# Antibody side chains at a helix-and-strand site of a DUF6233 protein

A surface that mixes opposite charges with nonpolar groups poses a chemical problem: a binder must cover the nonpolar parts without leaving charges cut off from both water and a partner. On the DUF6233 domain-containing protein from Streptomyces, such a site is formed by a helix carrying glutamate, arginine, leucine and aspartate, together with neighbouring strands and loops.

Target sequence: MARRPAPRMPDWKLEVHRTGYGPRPFRVHVGHCPDAHGEELTRQEALRLLADGIEACPFCGPDRELRIDGAA

Starting antibody Fv: VH: QVQLQESGPGLVKPSETLSLTCSISGVSISDYTNSWIRQSPGKGLEWIGYIRFNGIIYYNPSLKSRLTISVDTSKNQFSLKITSVTAADTAVYYCASYERGGPLGLAYWGQGTPVTVSS VL: EIVLTQSPATLSVSPGGRASLSCRASQSVGILLSWYQQKPGQAPRLVIYGASYRNTDISPRFSGSRSGTDFNLTISRMQSGDFAVYFCQQDLSDYLTFGQGTKLEIK

Co-folded model of the target and the binder:
């Protein structure tokens, strides 16, 4: 519940998967997503990654939170 | 395996149009963001523009008024035109690409084609 | 325009040594910075993307890091094939810019 100085929660995170070619960007998450582990992202970074085809997590919906799917 | 190759004339007269084509093999061009980059001693590496996998084209603002980038998916090629060339457009021209949803670094490069603008 | 400033312009390192190359962005690019190696007469080769991720077939002797707008490329146990010009590049806003390069040469 209450926390010692609450860690600053990033708004977005980048999930990275290990592949045969090393780690690769896989999925963008809302920062509080339970499955979100990895690099902290700013809004502009998240938008840039999603625009380039990095998958939006279907569970936490970062594309809906960024309101980019409504532009389609 | 992805392979890129530039083609076009190596010598262009001032005021004319420079035209280059990049052929991509091994994959479908529509799964890639496809870039033109040039390199000269005076300006180093300079991004010219790219066409993103979704068809949206972005140009370097300093060159935009003279640029056209286009894609022909049936030939798996993308092209560059620069109008009204001057000596400042002398450079080695590269095409370079990265896969949709992959690393955002330009992972695939052509070998480069030198273009000289000379009277 | 986001300007990338590389330092030093030239770095001399003995074979077997360690090189550290710096790239500073004029404003935040987040992790959207890549490093390229270029040897004479060749196209640039992607080494690092996303500030710290090695491209396919890049030796683990290459390492990238970020602190704010400051980025570093470190090469350990320098080999003959590592002496080249290195460029950083950003692509945050669909206007790609490159640093001016650092030449890494034999001491």
């Amino acid at each position: 519940m209450a926390r010692r100085p609450a860690p600053r929660m990033p708004d977005w995170k980048l999930e990275v998967h290990r592949t045969g070619y090393g780690p690769r960007p896989f999925r963008v998450h809302v920062g509080h997503c339970p499955d979100a582990h990895g690099e902290e992202l700013t809004r502009q970074e998240a938008l840039r990654l999603l625009a380039d085809g990095i998958e939006a997590c279907p569970f936490c919906g970062p594309d809906r939170e960024l309101r980019i799917d409504g532009a389609a | 395996q992805v392979q890129l190759q530039e083609s076009g004339p190596g010598l262009v007269k001032p005021s004319e149009t420079l035209s280059l084509t990049c052929s991509i093999s091994g994959v479908s061009i529509s799964d890639y963001t496809n870039s033109w980059i040039r390199q000269s001693p005076g300006k180093g590496l300079e991004w010219i523009g790219y066409i993103r996998f979704n068809g949206i084209i972005y140009y370097n603002p300093s060159l935009k008024s003279r640029l056209t980038i286009s894609v022909d998916t049936s030939k798996n090629q993308f092209s560059l035109k620069i109008t009204s060339v001057t000596a400042a457009d002398t450079a080695v021209y590269y095409c370079a690409s990265y896969e949709r949803g992959g690393p955002l670094g330009l992972a695939y490069w052509g070998q480069g084609t030198p273009v000289t603008v000379s009277s | 325009e986001i300007v990338l400033t590389q330092s030093p312009a030239t770095l001399s390192v003995s074979p077997g040594g360690r090189a550290s190359l710096s790239c500073r962005a004029s404003q935040s690019v987040g992790i959207l910075l890549s490093w390229y190696q270029q040897k004479p007469g060749q196209a640039p080769r992607l080494v690092i993307y996303g500030a710290s991720y090695r491209n396919t077939d890049i030796s683990p002797r290459f390492s990238g890091s970020r602190s704010g707008t400051d980025f570093n490329l470190t090469i350990s146990r320098m080999q003959s094939g590592d002496f080249a010009v290195y460029f950083c590049q950003q692509d945050l806003s669909d206007y790609l810019t490159f640093g001016q390069g650092t030449k890494l040469e034999i001491k």

All structures and outcomes were computed rather than measured, with each change judged from a model's assessment of the predicted interface. Each candidate was compared with the template, the best design up to that point. The prefixes H: and L: mark the antibody's heavy and light chains, numbered sequentially along each, and unprefixed residues belong to the target.

## The helix and its flanks

H:Tyr98→Lys was expected to enhance affinity. In CDR-H3, the tyrosine had hydrogen-bonded to Arg48 and Asp52 and rested against the latter. Lysine instead formed a salt bridge with Asp52, while elsewhere L:Tyr53 gained contact with Pro25 and L:Asp91 lost its salt bridge to Arg48. A positive charge probably suited the Asp52 carboxylate better than a neutral hydroxyl did. This candidate became the template.

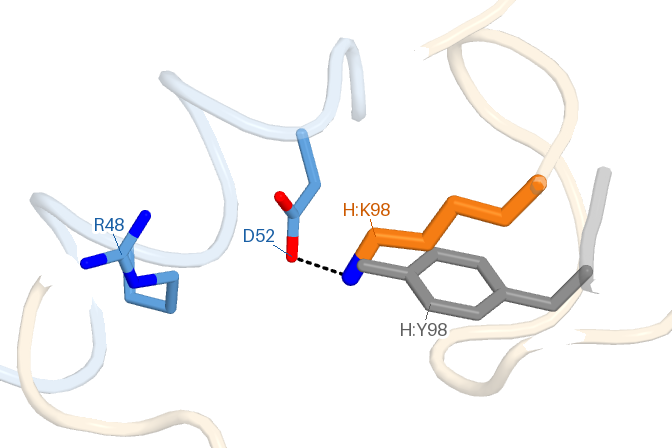
H:Tyr98→Lys beside Arg48 and Asp52, with the old side chain in gray, the new one in orange and target residues in blue. Only one of the repeated predictions is pictured each time, with dashes for its possible hydrogen bonds; the discussion ignores those that don't recur across predictions.

L:Ile31→Met left computed binding about the same. This CDR-L1 position hydrogen-bonded to Glu45 through its backbone, a bond available to either residue. The longer methionine also reached Leu14, but the extra nonpolar contact brought no evident benefit, and isoleucine was retained.

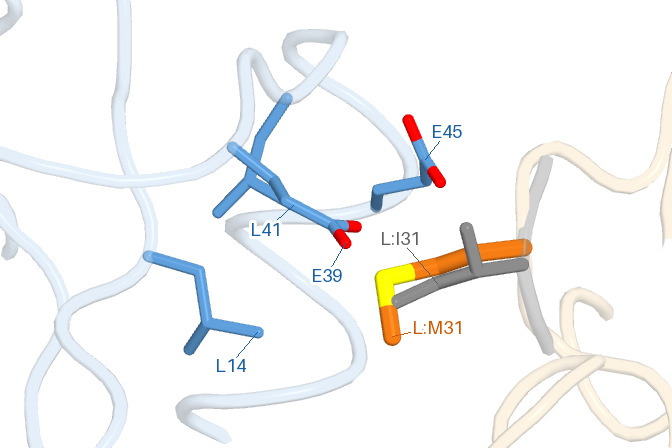
L:Ile31→Met with Leu14, Glu39, Leu41 and Glu45.

With H:Gly101→Val + L:Tyr53→His, the modelled interaction became much weaker. The CDR-H3 glycine had shared a main-chain hydrogen bond with Asp52, whereas valine only grazed Pro25 and Gly53. In CDR-L2, histidine kept the contact with Pro23 and hydrogen-bonded to Glu39, but gave up Val16 and Pro25. A branched residue may have distorted the heavy-chain loop, and a smaller, more polar ring may have covered the strands poorly. Their separate costs were unresolved.

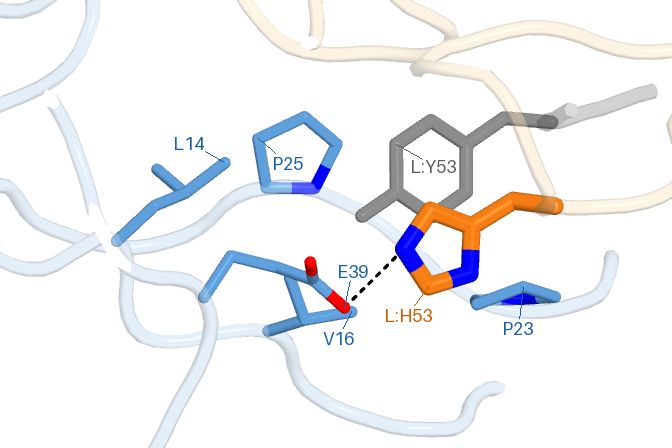
L:Tyr53→His with Val16, Pro23, Pro25 and Glu39.

The candidate H:Arg52→Asp + L:Leu92→Tyr was predicted to bind worse. Aspartate removed a CDR-H2 positive charge from the vicinity of Arg48, yet found no lasting partner itself. In CDR-L3, tyrosine lay against Gln44 and Glu45 as leucine had, while the backbone hydrogen bond moved from Arg48 to Gln44. Relieving a repulsion might have been expected to help, and the contacts did not clearly explain the decline.

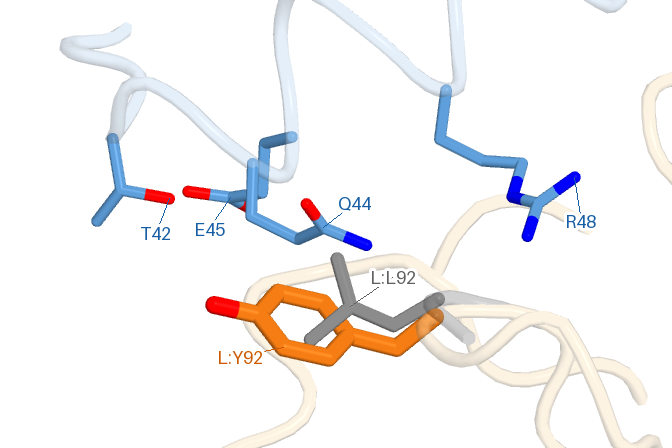
L:Leu92→Tyr with Gln44, Glu45 and Arg48.

## The segment from Tyr21 to Pro25

Computed binding dropped sharply with L:Tyr49→Arg + L:Tyr53→Phe. The framework residue L:Tyr49 had rested on Pro25, and arginine exchanged that contact for hydrogen bonds to the backbone of Tyr21 and Pro23. L:Phe53 retained Pro23 but lost Val16 and Pro25, and H:Leu104 parted from Ile54. The new polar bonds apparently did not repay the lost nonpolar coverage, although neither substitution could be blamed alone.

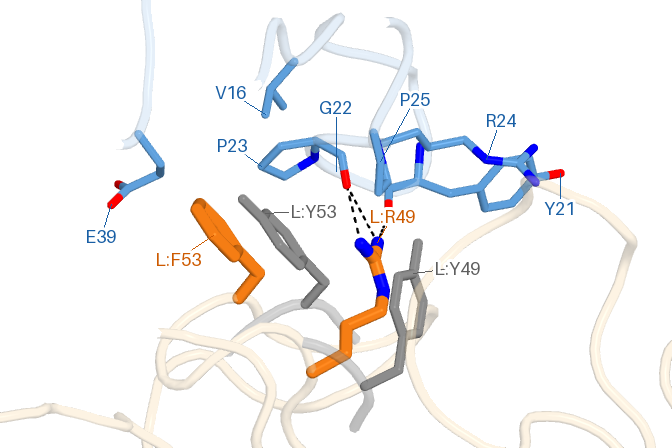
L:Tyr49→Arg + L:Tyr53→Phe with Val16, Tyr21, Pro23, Arg24 and Pro25.

H:Gly102→Asn + L:Tyr49→Lys made little difference to predicted affinity. Asparagine brought CDR-H3 against Arg24, where glycine had only brushed Ile54, and lysine traded Pro25 for a hydrogen bond to the Pro23 backbone. H:Glu99 gained a salt bridge to Arg24, and H:Pro103 settled against Asp52 and Ile54. These gains may have offset the withdrawal of H:Leu104 from Leu49 and Ile54 and of L:Tyr53 from Pro25. The template stayed as it was.

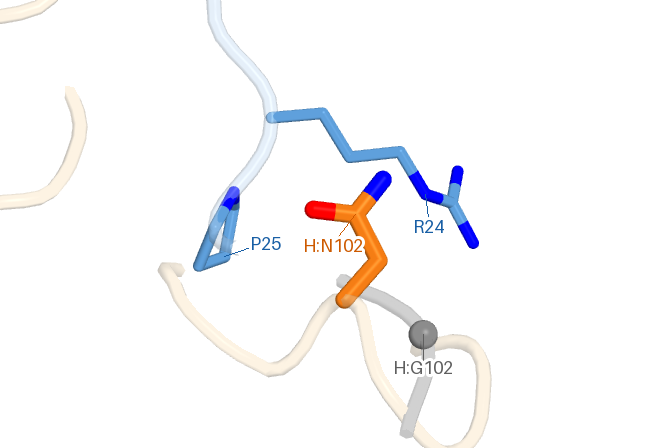
H:Gly102→Asn with Arg24 and Pro25.

## The helix face around Arg48 and Leu49

After L:Asp94→Glu, the modelled interaction was essentially unchanged. The CDR-L3 aspartate had formed a salt bridge with Arg48, but glutamate, one methylene longer, made no persistent contact. Either that bridge contributed little, or a new one between H:Glu99 and Arg24 compensated. The substitution was not adopted.

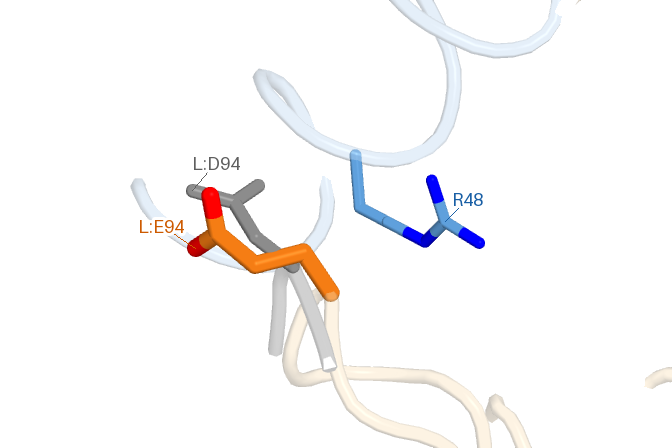
L:Asp94→Glu with Arg48.

H:Leu104→Phe + L:Ser93→Asp was predicted to bind better, and both substitutions entered the template. In CDR-H3, phenylalanine preserved the leucine's contacts with Leu49 and Ile54 and extended to Pro25. In CDR-L3, aspartate lost the serine's backbone hydrogen bond to Arg48 and only skimmed the helix. L:Tyr49 also gained a hydrogen bond to Arg24. The larger ring plausibly filled the nonpolar space between helix and strand more completely, though it was not tested alone.

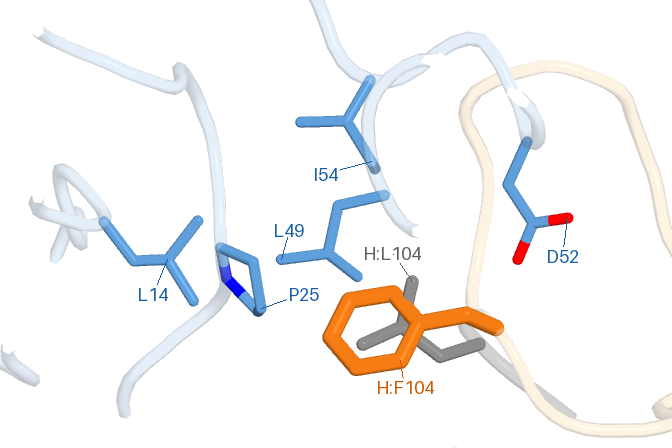
H:Leu104→Phe with Pro25, Leu49, Asp52 and Ile54.

On this new template, L:Asp93→Thr had no appreciable effect on computed binding. Threonine restored the backbone hydrogen bond to Arg48, and H:Arg52 gained one to the Ala51 backbone. The result suggested that the negative charge of L:Asp93 was not what had improved the preceding candidate. Aspartate nevertheless stayed in place.

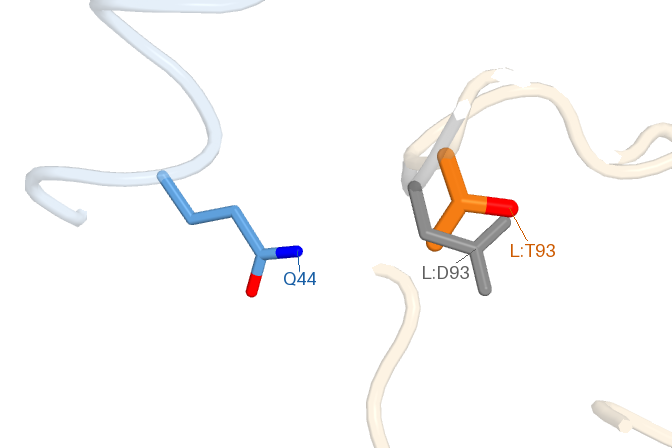
L:Asp93→Thr with Gln44.

L:Leu32→Gly was expected to reduce affinity. The CDR-L1 leucine had lain against Glu45 and Arg48, whose side chains offer nonpolar stems beneath their charged tips. Glycine kept neither contact. H:Phe104 also shifted from Pro25 and Ile54 toward Arg48, suggesting that the leucine both covered the helix and helped position the heavy-chain ring.

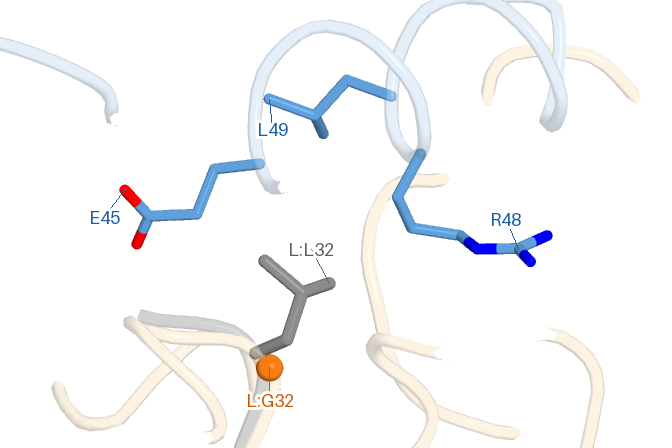
L:Leu32→Gly with Glu45, Arg48 and Leu49.

## The heavy-chain loops near Asp52

H:Arg100→Lys was predicted to bind about as well as the template and was not carried forward. Both residues made only glancing contact with Asp52 and Gly53. Little change was consistent with a charge-preserving exchange at a CDR-H3 position on the edge of the interface.

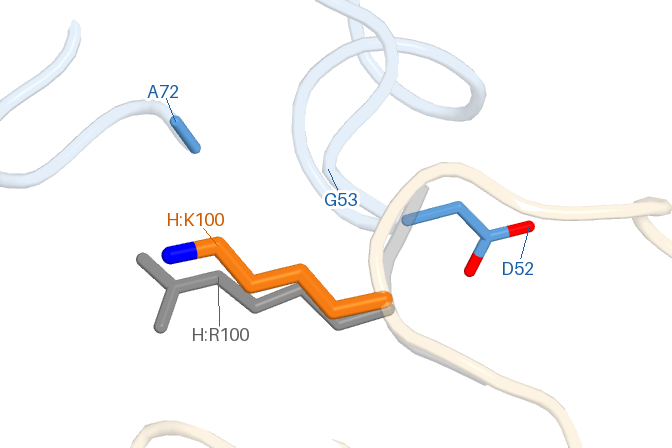
H:Arg100→Lys with Asp52, Gly53 and Ala72.

H:Phe53→Lys + H:Lys98→Asp greatly weakened the modelled interaction. The CDR-H2 phenylalanine had covered Ala51, Asp52 and Gly53, whereas lysine offered a hydrogen bond to the Asp52 backbone. H:Asp98 lost the salt bridge to Asp52, and the main-chain bond from H:Gly101 disappeared too. A new bridge from H:Arg52 to Asp52 did not rescue the candidate. Removing aromatic cover and reversing a complementary charge probably disrupted the hold on this end of the helix, in unknown proportions.

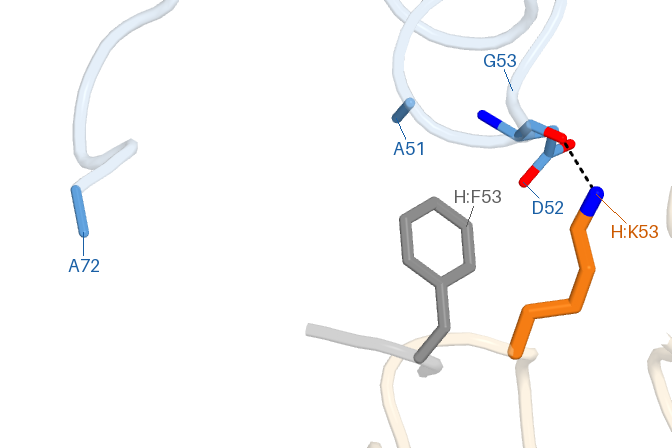
H:Phe53→Lys with Ala51, Asp52 and Gly53.

Computed binding stayed level with H:Asp31→Asn + H:Arg100→Lys. The CDR-H1 position had no stable contact before or after, and H:Lys100 again remained at the margin of Asp52 and Gly53. L:Tyr49 lost its hydrogen bond to Arg24 without evident cost, suggesting a minor role for that bond. Neither substitution was kept.

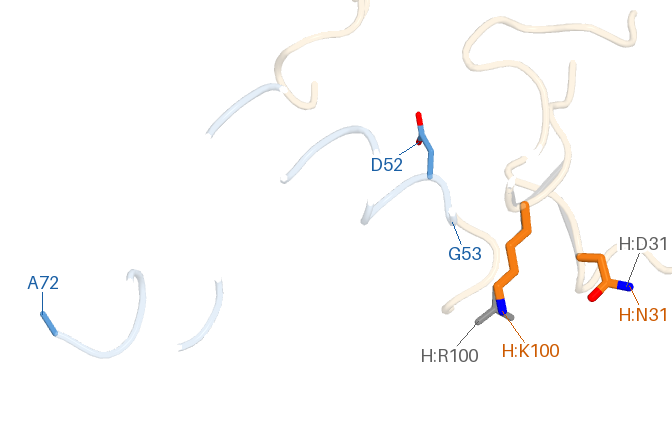
H:Asp31→Asn + H:Arg100→Lys with Asp52, Gly53 and Ala72.

## The light-chain loops

With L:Leu32→Ala, computed binding went down. The methyl group scarcely reached Glu45 and did not replace the leucine's contact with Arg48. As in the glycine candidate, H:Phe104 lost Pro25 and Ile54 while H:Pro103 moved onto Pro25. The agreement between the two truncations supported a need for side-chain bulk here, since the flexibility of glycine could not explain both.

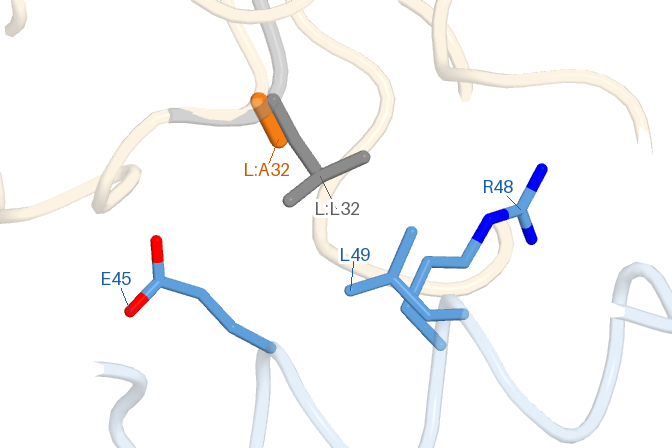
L:Leu32→Ala with Glu45, Arg48 and Leu49.

L:Tyr53→Arg was predicted to bind far worse. Tyrosine had spanned Val16, Pro23 and Pro25, but arginine held only Val16. The disturbance spread: L:Tyr49 left Arg24 and Pro25 for the Pro23 backbone, and L:Thr56 no longer rested on Tyr21. A flexible, charged side chain was probably a poor match for this valine and proline surface. Unlike the earlier paired substitutions, this one tied a large loss to the position itself.

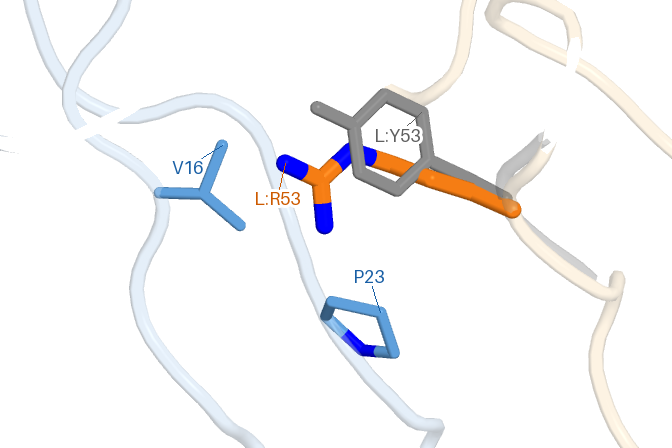
L:Tyr53→Arg with Val16 and Pro23, the old binder superposed on the new pose.

For H:Tyr58→Asn + L:Asp93→Thr, predicted affinity hardly moved, and the template was retained. Neither residue at the CDR-H2 position engaged the target steadily. Threonine this time only brushed Gln44, without the backbone bond to Arg48 seen earlier, and H:Phe53 lost contact with Ala51. Both substituted side chains appeared peripheral.

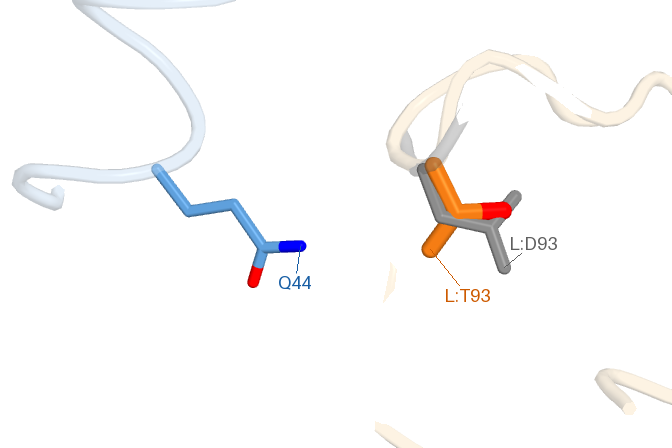
L:Asp93→Thr shown alongside Gln44.

L:Asp91→Gln left the modelled interaction about as strong as before and was not adopted. The CDR-L3 aspartate had formed a salt bridge with Arg48 while lying near the like-charged Asp52. Neutral glutamine removed both attraction and repulsion, which may have cancelled. Its backbone still hydrogen-bonded to Arg48, now joined by the backbones of L:Leu92 and L:Asp93.

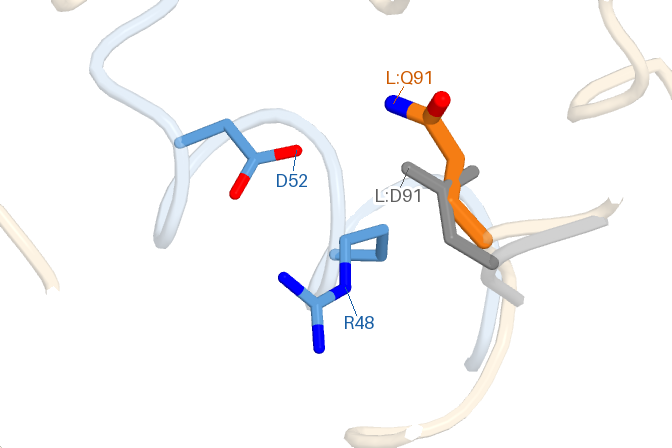
L:Asp91→Gln with Arg48 and Asp52.

## The interface as a whole

The best design carried H:Tyr98→Lys + H:Leu104→Phe + L:Ser93→Asp. It was predicted to bind better than the starting antibody, and its interface was modelled with moderate confidence.

Final sequence: VH: QVQLQESGPGLVKPSETLSLTCSISGVSISDYTNSWIRQSPGKGLEWIGYIRFNGIIYYNPSLKSRLTISVDTSKNQFSLKITSVTAADTAVYYCASKERGGPFGLAYWGQGTPVTVSS VL: EIVLTQSPATLSVSPGGRASLSCRASQSVGILLSWYQQKPGQAPRLVIYGASYRNTDISPRFSGSRSGTDFNLTISRMQSGDFAVYFCQQDLDDYLTFGQGTKLEIK

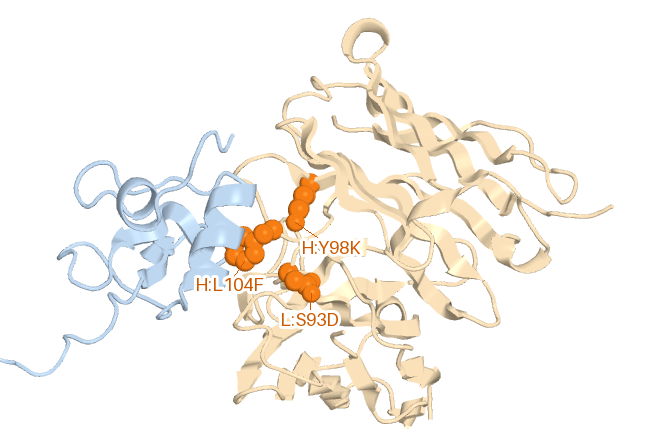
The whole final complex, with the target in pale blue, the binder in pale orange and the side chains that differ from the start as orange spheres.

The predictions favored broad nonpolar coverage combined with a well-placed positive charge. On the strands, this meant tyrosine at L:53, spread across Val16, Pro23 and Pro25. On the helix, it meant a leucine-sized side chain at L:32 against Glu45 and Arg48, and lysine at H:98 paired with Asp52. Evidence from paired substitutions was less direct, but supported phenylalanine at H:104 among Pro25, Leu49 and Ile54, phenylalanine at H:53 over the helix end, and glycine at H:101 for the main-chain bond to Asp52.

The predictions disfavored shortening L:Leu32 or placing arginine at L:53, and every candidate that replaced L:Tyr53 fared far worse, even when it gained hydrogen bonds. Aspartate at H:98 with lysine at H:53, and aspartate at H:52 with tyrosine at L:92, were also combinations to avoid. Either CDR-L3 salt bridge to Arg48 could be lost individually, and the substitutions tried at H:31, H:58, H:100 and L:31 offered latitude but no predicted gain.